# Nanobody edits against a CZB domain-containing protein from Cytophagales

Target, a CZB domain-containing protein: MDKIAKQDLIHAKAKHYVFKSKLRAYLEGSTEVSEAILADHNACVLGKWINEVGKVKYDRYTEIAELDTIHQRIHSTAREIIELKKKGEQKAIEAKMTTVNKIGGEIIEKIDELSDRLSEGTI

Starting nanobody (VHH), numbered sequentially rather than by an antibody scheme: QVQLVETGGGLVQAGGSLRLSCAASGRTISKYAMAWFRQAPGTEREFVALITHDGNIEYADSVKGRFVISRDNDKNMAYLQMNSLKSEDTAIYYCGASSSFFDDLLRHPDSYQYWGQGTQVTVSS

Here is the predicted structure of the unmutated complex.
Amino acid sequence: MDKIAKQDLIHAKAKHYVFKSKLRAYLEGSTEVSEAILADHNACVLGKWINEVGKVKYDRYTEIAELDTIHQRIHSTAREIIELKKKGEQKAIEAKMTTVNKIGGEIIEKIDELSDRLSEGTI
Amino acid sequence: QVQLVETGGGLVQAGGSLRLSCAASGRTISKYAMAWFRQAPGTEREFVALITHDGNIEYADSVKGRFVISRDNDKNMAYLQMNSLKSEDTAIYYCGASSSFFDDLLRHPDSYQYWGQGTQVTVSS
Repeated sequence: MDKIAKQDLIHAKAKHYVFKSKLRAYLEGSTEVSEAILADHNACVLGKWINEVGKVKYDRYTEIAELDTIHQRIHSTAREIIELKKKGEQKAIEAKMTTVNKIGGEIIEKIDELSDRLSEGTI
Repeated sequence: QVQLVETGGGLVQAGGSLRLSCAASGRTISKYAMAWFRQAPGTEREFVALITHDGNIEYADSVKGRFVISRDNDKNMAYLQMNSLKSEDTAIYYCGASSSFFDDLLRHPDSYQYWGQGTQVTVSS
């Protein structure tokens, strides 16, 4: 795997953890976190990476389309959490957070699968 | 992607000890949180112990001081040393692995992407 590809994947993971930090801050009452960044996968820094780097450089790998789909799911779940927070439904938020935790891990797994594909080389 | 296989279960007298092993294949466990859950007939999976990828450990109150979780990333193994076993420890023990996103949610079985098939532990009185 060349150094540029390794760097791209490190950046993708880092951008995924930005979502983690913003969601937690939003739930803790931060007014600095835009609901749009949580609710819209295209406004998220990982979403921008998928569209601007992933699909441009790595479109030949099915893992990019799969990552895009899983990433949309985490933002769909975040939209539900935002609505539950507005209603004060704390126990339902906790249940949805376990779903976010699982989907967040699936995103990490998909990035690692792409890393494995790139490490197998290309012809 | 990750396959987990538990071994080390069996029949033991109360007060005895067992050591459970969880062998992973497919990927190194170094980036995963590893956990043990257990399930008795007619119940849901109950959290027993977890160890995060960076070595933080948590136990259920019912096993604290009696059970020790550990990991060996070089051998791709996780372990559960079970001491001072009681009849209420009788269950199928499952090893789980999570690409943990939020570490404070790892006591929930829904946070885990991979599970083994389980190993039976039976504690006779």

All structures and binding outcomes described here were computed, not measured.

## H108N

H108N left predicted affinity about the same. In the binder's CDR3, Asn108 rested against target Thr98 just as the histidine had, suggesting that this contact did not need a ring. The starting sequence remained the working design.

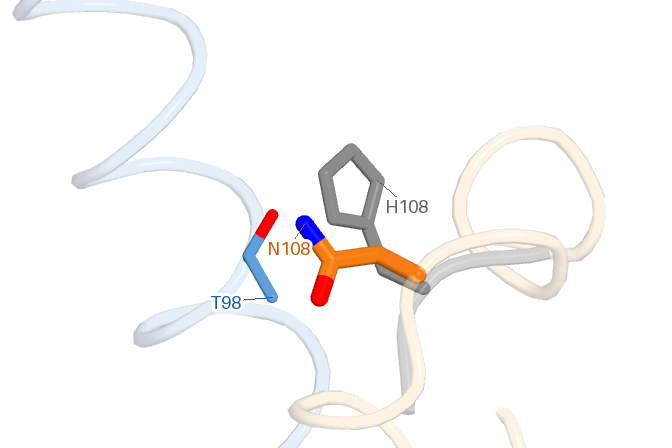
H108N beside target Thr98, with the old side chain in gray, the new one in orange and target residues in blue. Only one of the repeated predictions is pictured each time, with dashes for its possible hydrogen bonds; the discussion ignores those that don't recur across predictions.

## Q113K

Q113K, also in CDR3, was predicted to boost binding. Binder Gln113 had hydrogen-bonded to the backbone of target Lys102. The lysine instead lay against target Lys102 and Glu106 and formed a salt bridge with Glu109. A long, positive side chain probably suited this acidic stretch of helix, although binder Arg27 also changed salt-bridge partners. Q113K entered the working design.

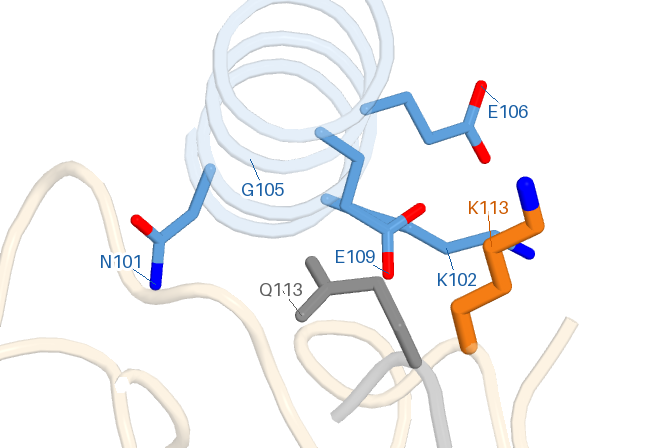
Q113K with target Lys102, Glu106 and Glu109.

## F101W

The calculation strongly disfavored F101W. Phe101, in the binder's CDR3, sat between helices, among target His16, Tyr17, Phe19, Lys20, Val100, Asn101 and Gly104. Tryptophan kept most of these neighbors, reached target Ile74 and hydrogen-bonded to His16, but no longer packed against Asn101. Binder Arg27 also lost its glutamate partners while regaining target Asp116. The larger ring may have fitted awkwardly, though the contacts did not clearly explain so large a drop.

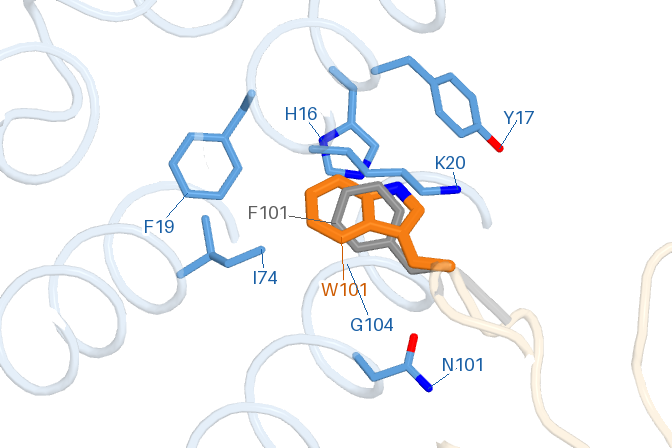
F101W among target His16, Tyr17, Phe19, Lys20 and Ile74.

## Y114A

Predicted affinity decreased sharply with Y114A. The CDR3 tyrosine had both leaned on target Glu109 and hydrogen-bonded to it, whereas alanine made no lasting contact. Neighboring binder Lys113 also lost its packing against target Lys102 and Glu106, so the tyrosine may have helped position it.

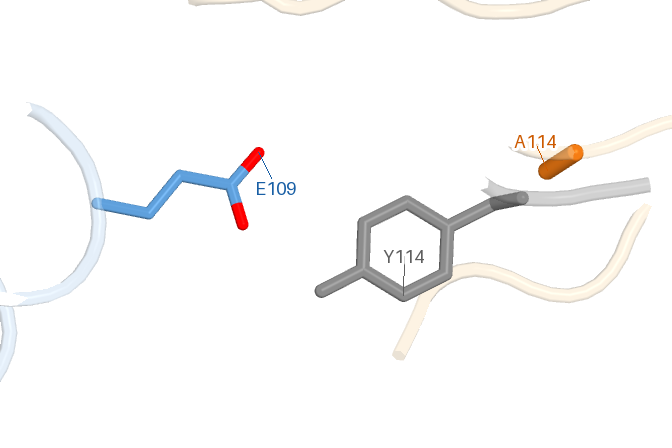
Y114A beside target Glu109.

## Y112Q

The Y112Q mutant was predicted to bind about as well as the working design and was not adopted. Both side chains at this CDR3 position only grazed target Lys102, so there was probably little to lose. Contacts shifted elsewhere, including a new salt bridge from binder Lys113 to target Glu106, without net benefit.

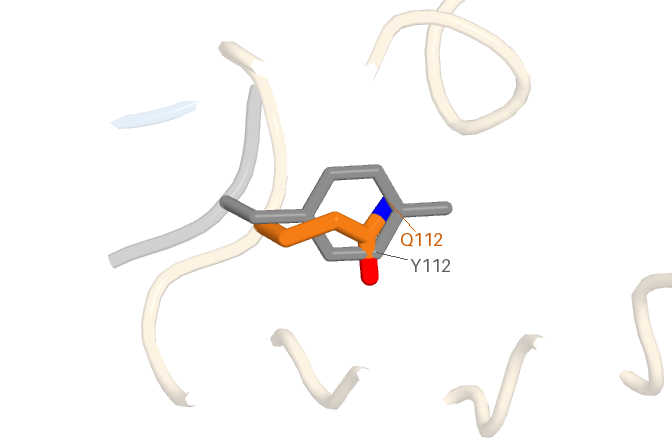
Y112Q, with no target residue near enough to be drawn.

## F102G

F102G was predicted to diminish binding greatly. Phe102 in CDR3 had covered target Lys20, Arg24, Met97 and Asn101, with its backbone hydrogen-bonded to Asn101. The mutant could not be placed reliably on the target. Glycine removes the nonpolar ring and makes a loop more flexible, and either effect could have been responsible.

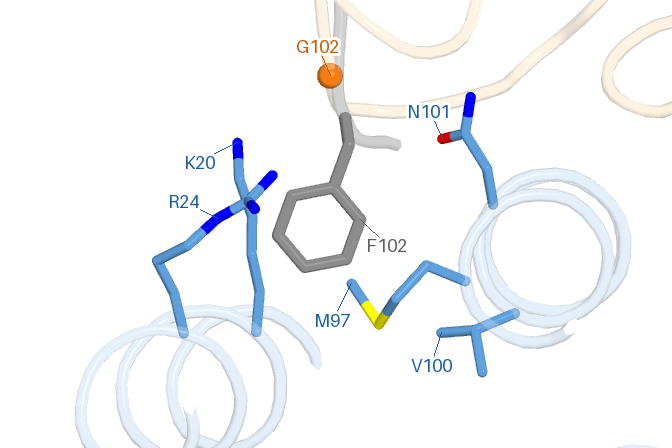
F102G laid onto the earlier design's pose, with target Lys20, Arg24, Met97 and Asn101.

## F101Y

The calculation was indifferent to F101Y. Tyrosine preserved nearly all of the phenylalanine's packing, apart from target Val100, and added hydrogen bonds to target His16 and Lys20. Those bonds may only have repaid the cost of taking a hydroxyl out of water. The working design kept Phe101.

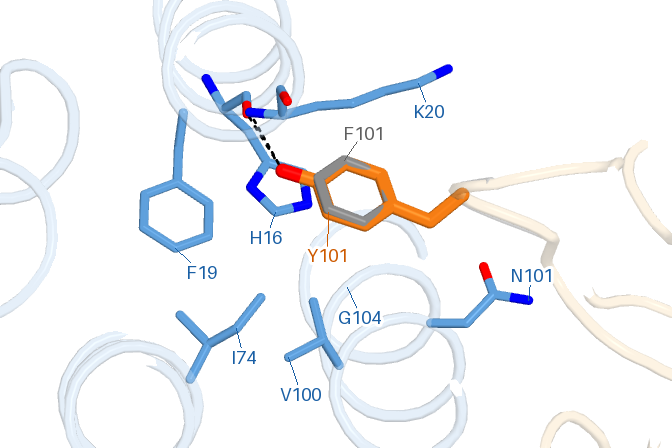
F101Y among target His16, Phe19, Lys20, Val100 and Asn101.

## S99V

With S99V, predicted affinity increased. In the working design, Ser99 of CDR3 packed only against target Gly105, while valine reached Ile108 and Glu109 as well. A glycine leaves an open patch on a helix, and the branched, nonpolar valine plausibly filled it better. Binder Arg27 meanwhile traded target Glu109 and Glu113 for Asp116. S99V was carried forward alongside Q113K.

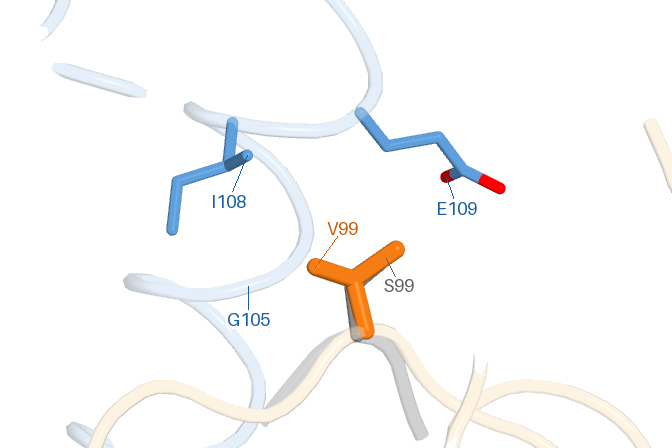
S99V with target Gly105, Ile108 and Glu109.

## Y114H

Y114H made little difference to predicted binding and was not kept. Histidine lost the tyrosine's packing against target Glu109 but preserved the hydrogen bond, and binder Ser111 gained packing against target Asn101. A smaller ring seemed adequate as long as it could still donate a hydrogen bond to the carboxylate.

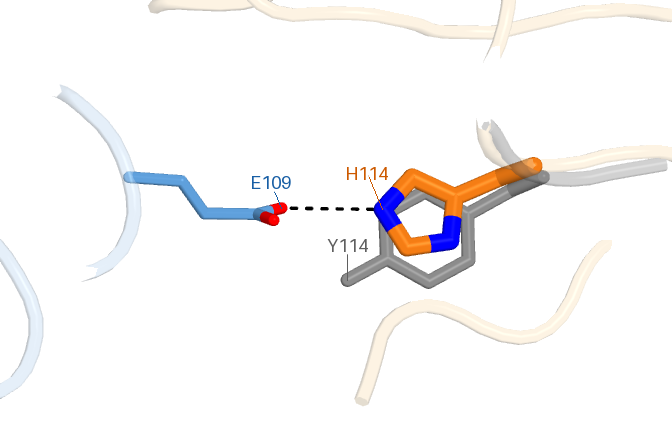
Y114H beside target Glu109.

## F101A

The F101A mutant was predicted to bind far more weakly, and its modelled position on the target was uncertain. A methyl group presumably could not replace a ring that spanned from target His16 and Lys20 on one helix to Asn101 and Gly104 on another.

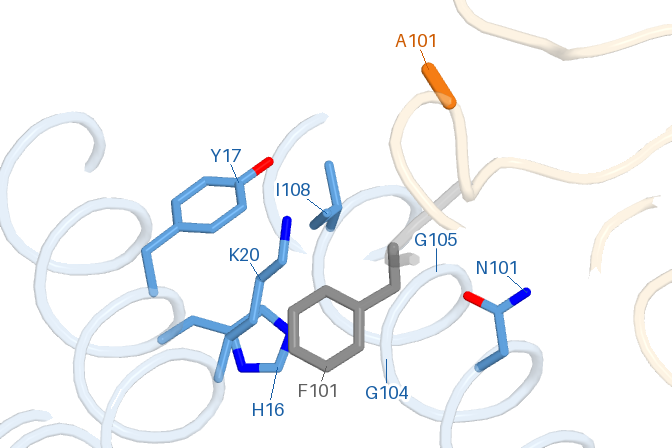
F101A laid onto the earlier design's pose, with target His16, Tyr17, Lys20, Asn101 and Gly104.

## Y114M

Y114M caused a large decrease in predicted affinity. Methionine, flexible and unable to donate a side-chain hydrogen bond, kept no stable hold on the target. Target Glu109 also lost its packing with binder Tyr32 and its salt bridge with binder Lys113, suggesting that these contacts depended on one another.

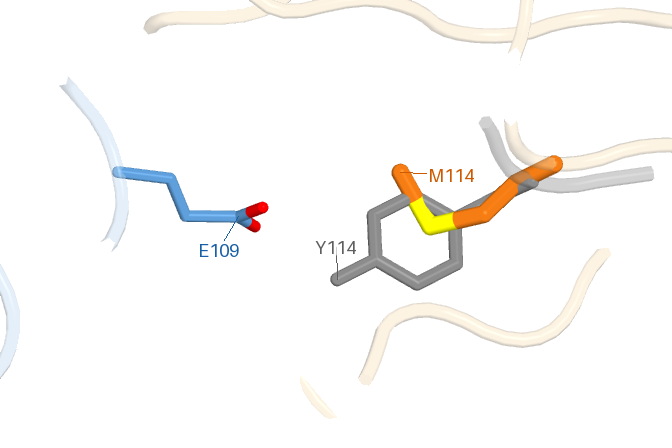
Y114M beside target Glu109.

## F101P

F101P was heavily disfavored by the calculation, which yielded no trustworthy binding geometry. Binder Phe101 had supplied both aromatic packing and backbone hydrogen bonds to target Lys20 and Asn101. Proline lacks the aromatic ring and the backbone NH, and it restricts loop shape, any of which may have mattered.

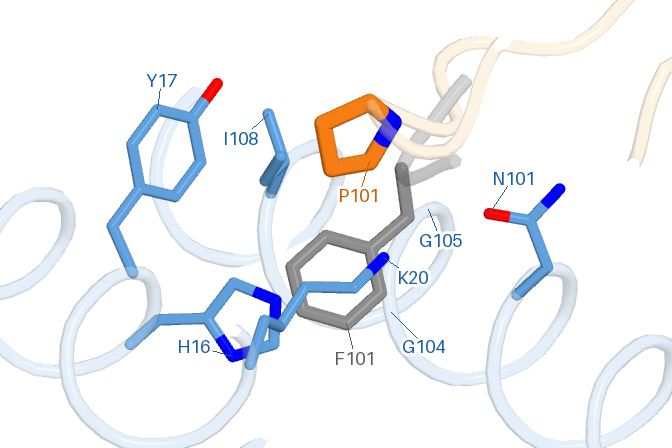
F101P with target His16, Tyr17, Lys20, Asn101 and Gly104.

## Y114F

Y114F was predicted to diminish binding severely. The edit removed only a hydroxyl, yet the hydrogen bond to target Glu109 vanished and the ring scarcely reached that residue. Together with the alanine, methionine and histidine mutants, this pointed to hydrogen bonding as the main requirement at binder position 114.

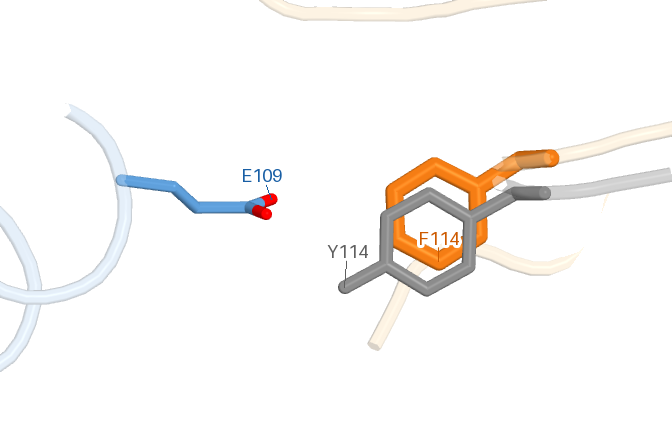
Y114F beside target Glu109.

## Y32F

The Y32F mutant was predicted to bind more weakly, though the loss was smaller than with Y114F. Tyr32 in CDR1 had hydrogen-bonded to target Glu109 and packed against it, while phenylalanine only brushed it. A new salt bridge from binder Arg27 to that glutamate apparently did not compensate, and Tyr32 stayed.

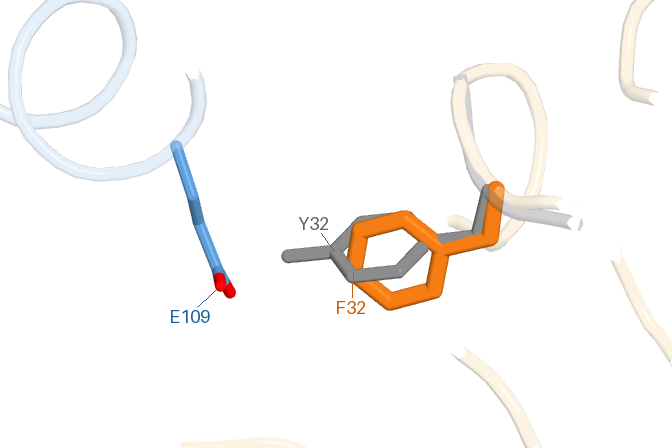
Y32F beside target Glu109.

## S111G

Predicted affinity decreased steeply with S111G. Ser111 in CDR3 had hydrogen-bonded to target Asn101, and the mutant gave no dependable model of the complex. Loss of that bond, extra backbone freedom or both may have unsettled the loop.

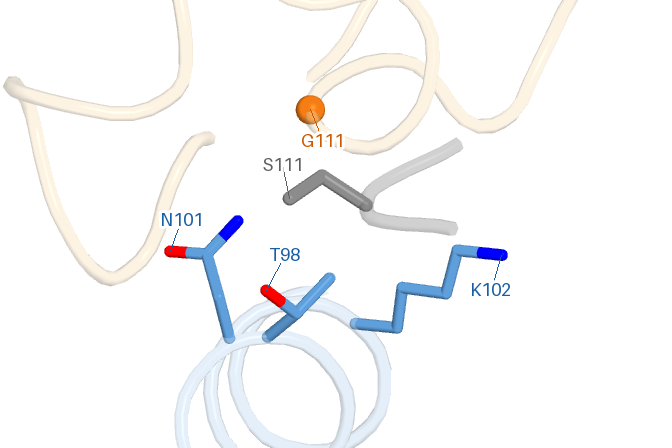
S111G with target Thr98, Asn101 and Lys102.

## K113E

The calculation strongly disfavored K113E. The new binder glutamate still touched target Lys102 but lost the lysine's packing against Glu106 and its salt bridge to Glu109. Repulsion from those two target acids was a likely cause, consistent with the earlier gain from lysine.

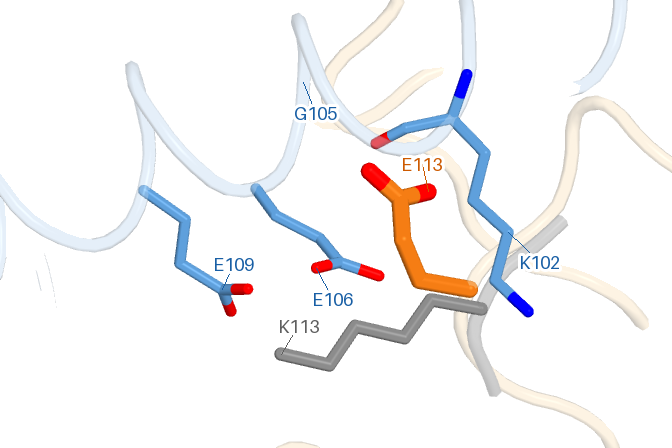
K113E with target Lys102, Glu106 and Glu109.

## D110N

The D110N mutant was predicted to bind more tightly and became the working design. At this CDR3 position, aspartate and asparagine alike made only glancing contact with target Thr98 and Lys102. The edit removed a negative charge, but the contacts did not explain the gain.

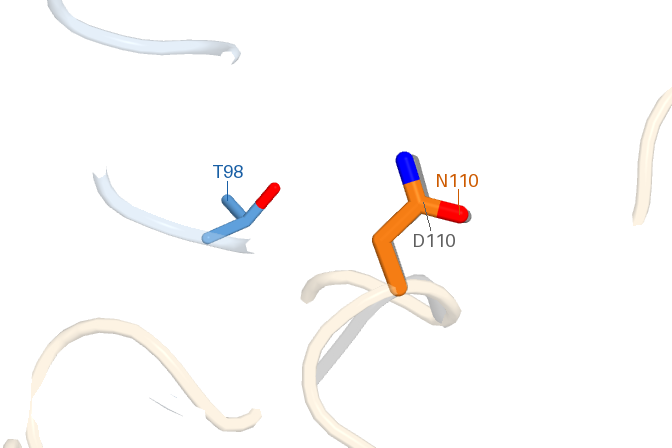
D110N near target Thr98.

## The final design and what the target wants

The best design combined S99V, D110N and Q113K. It was predicted to bind far more tightly than the starting nanobody, with a confidently modelled interface.

Final sequence: QVQLVETGGGLVQAGGSLRLSCAASGRTISKYAMAWFRQAPGTEREFVALITHDGNIEYADSVKGRFVISRDNDKNMAYLQMNSLKSEDTAIYYCGASVSFFDDLLRHPNSYKYWGQGTQVTVSS

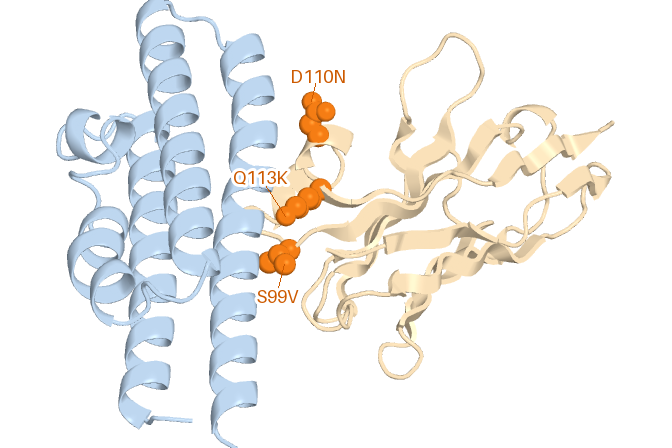
The final complex, with the target in pale blue, the binder in pale orange and the side chains from S99V, D110N and Q113K as orange spheres.

The predictions favored a binder that set two aromatic CDR3 residues against the target's helices. Binder position 101 needed a ring the size of phenylalanine or tyrosine, and Phe102 covered the adjacent surface around target Met97. Valine was preferred to serine at binder position 99, over target Gly105 and Ile108.

The favored polar contacts centered on target Glu109, which took hydrogen bonds from binder Tyr32 and from tyrosine or histidine at 114, plus a salt bridge from Lys113. Binder Ser111, bonded to target Asn101, was also worth keeping, and asparagine was preferred at 110 for unclear reasons. Binder positions 108 and 112 each tolerated the one substitution tried.

The predictions argued against tryptophan, alanine or proline at binder position 101, glycine at 102 or 111, a negative charge at 113, and side chains at 32 or 114 that could not hydrogen-bond to target Glu109.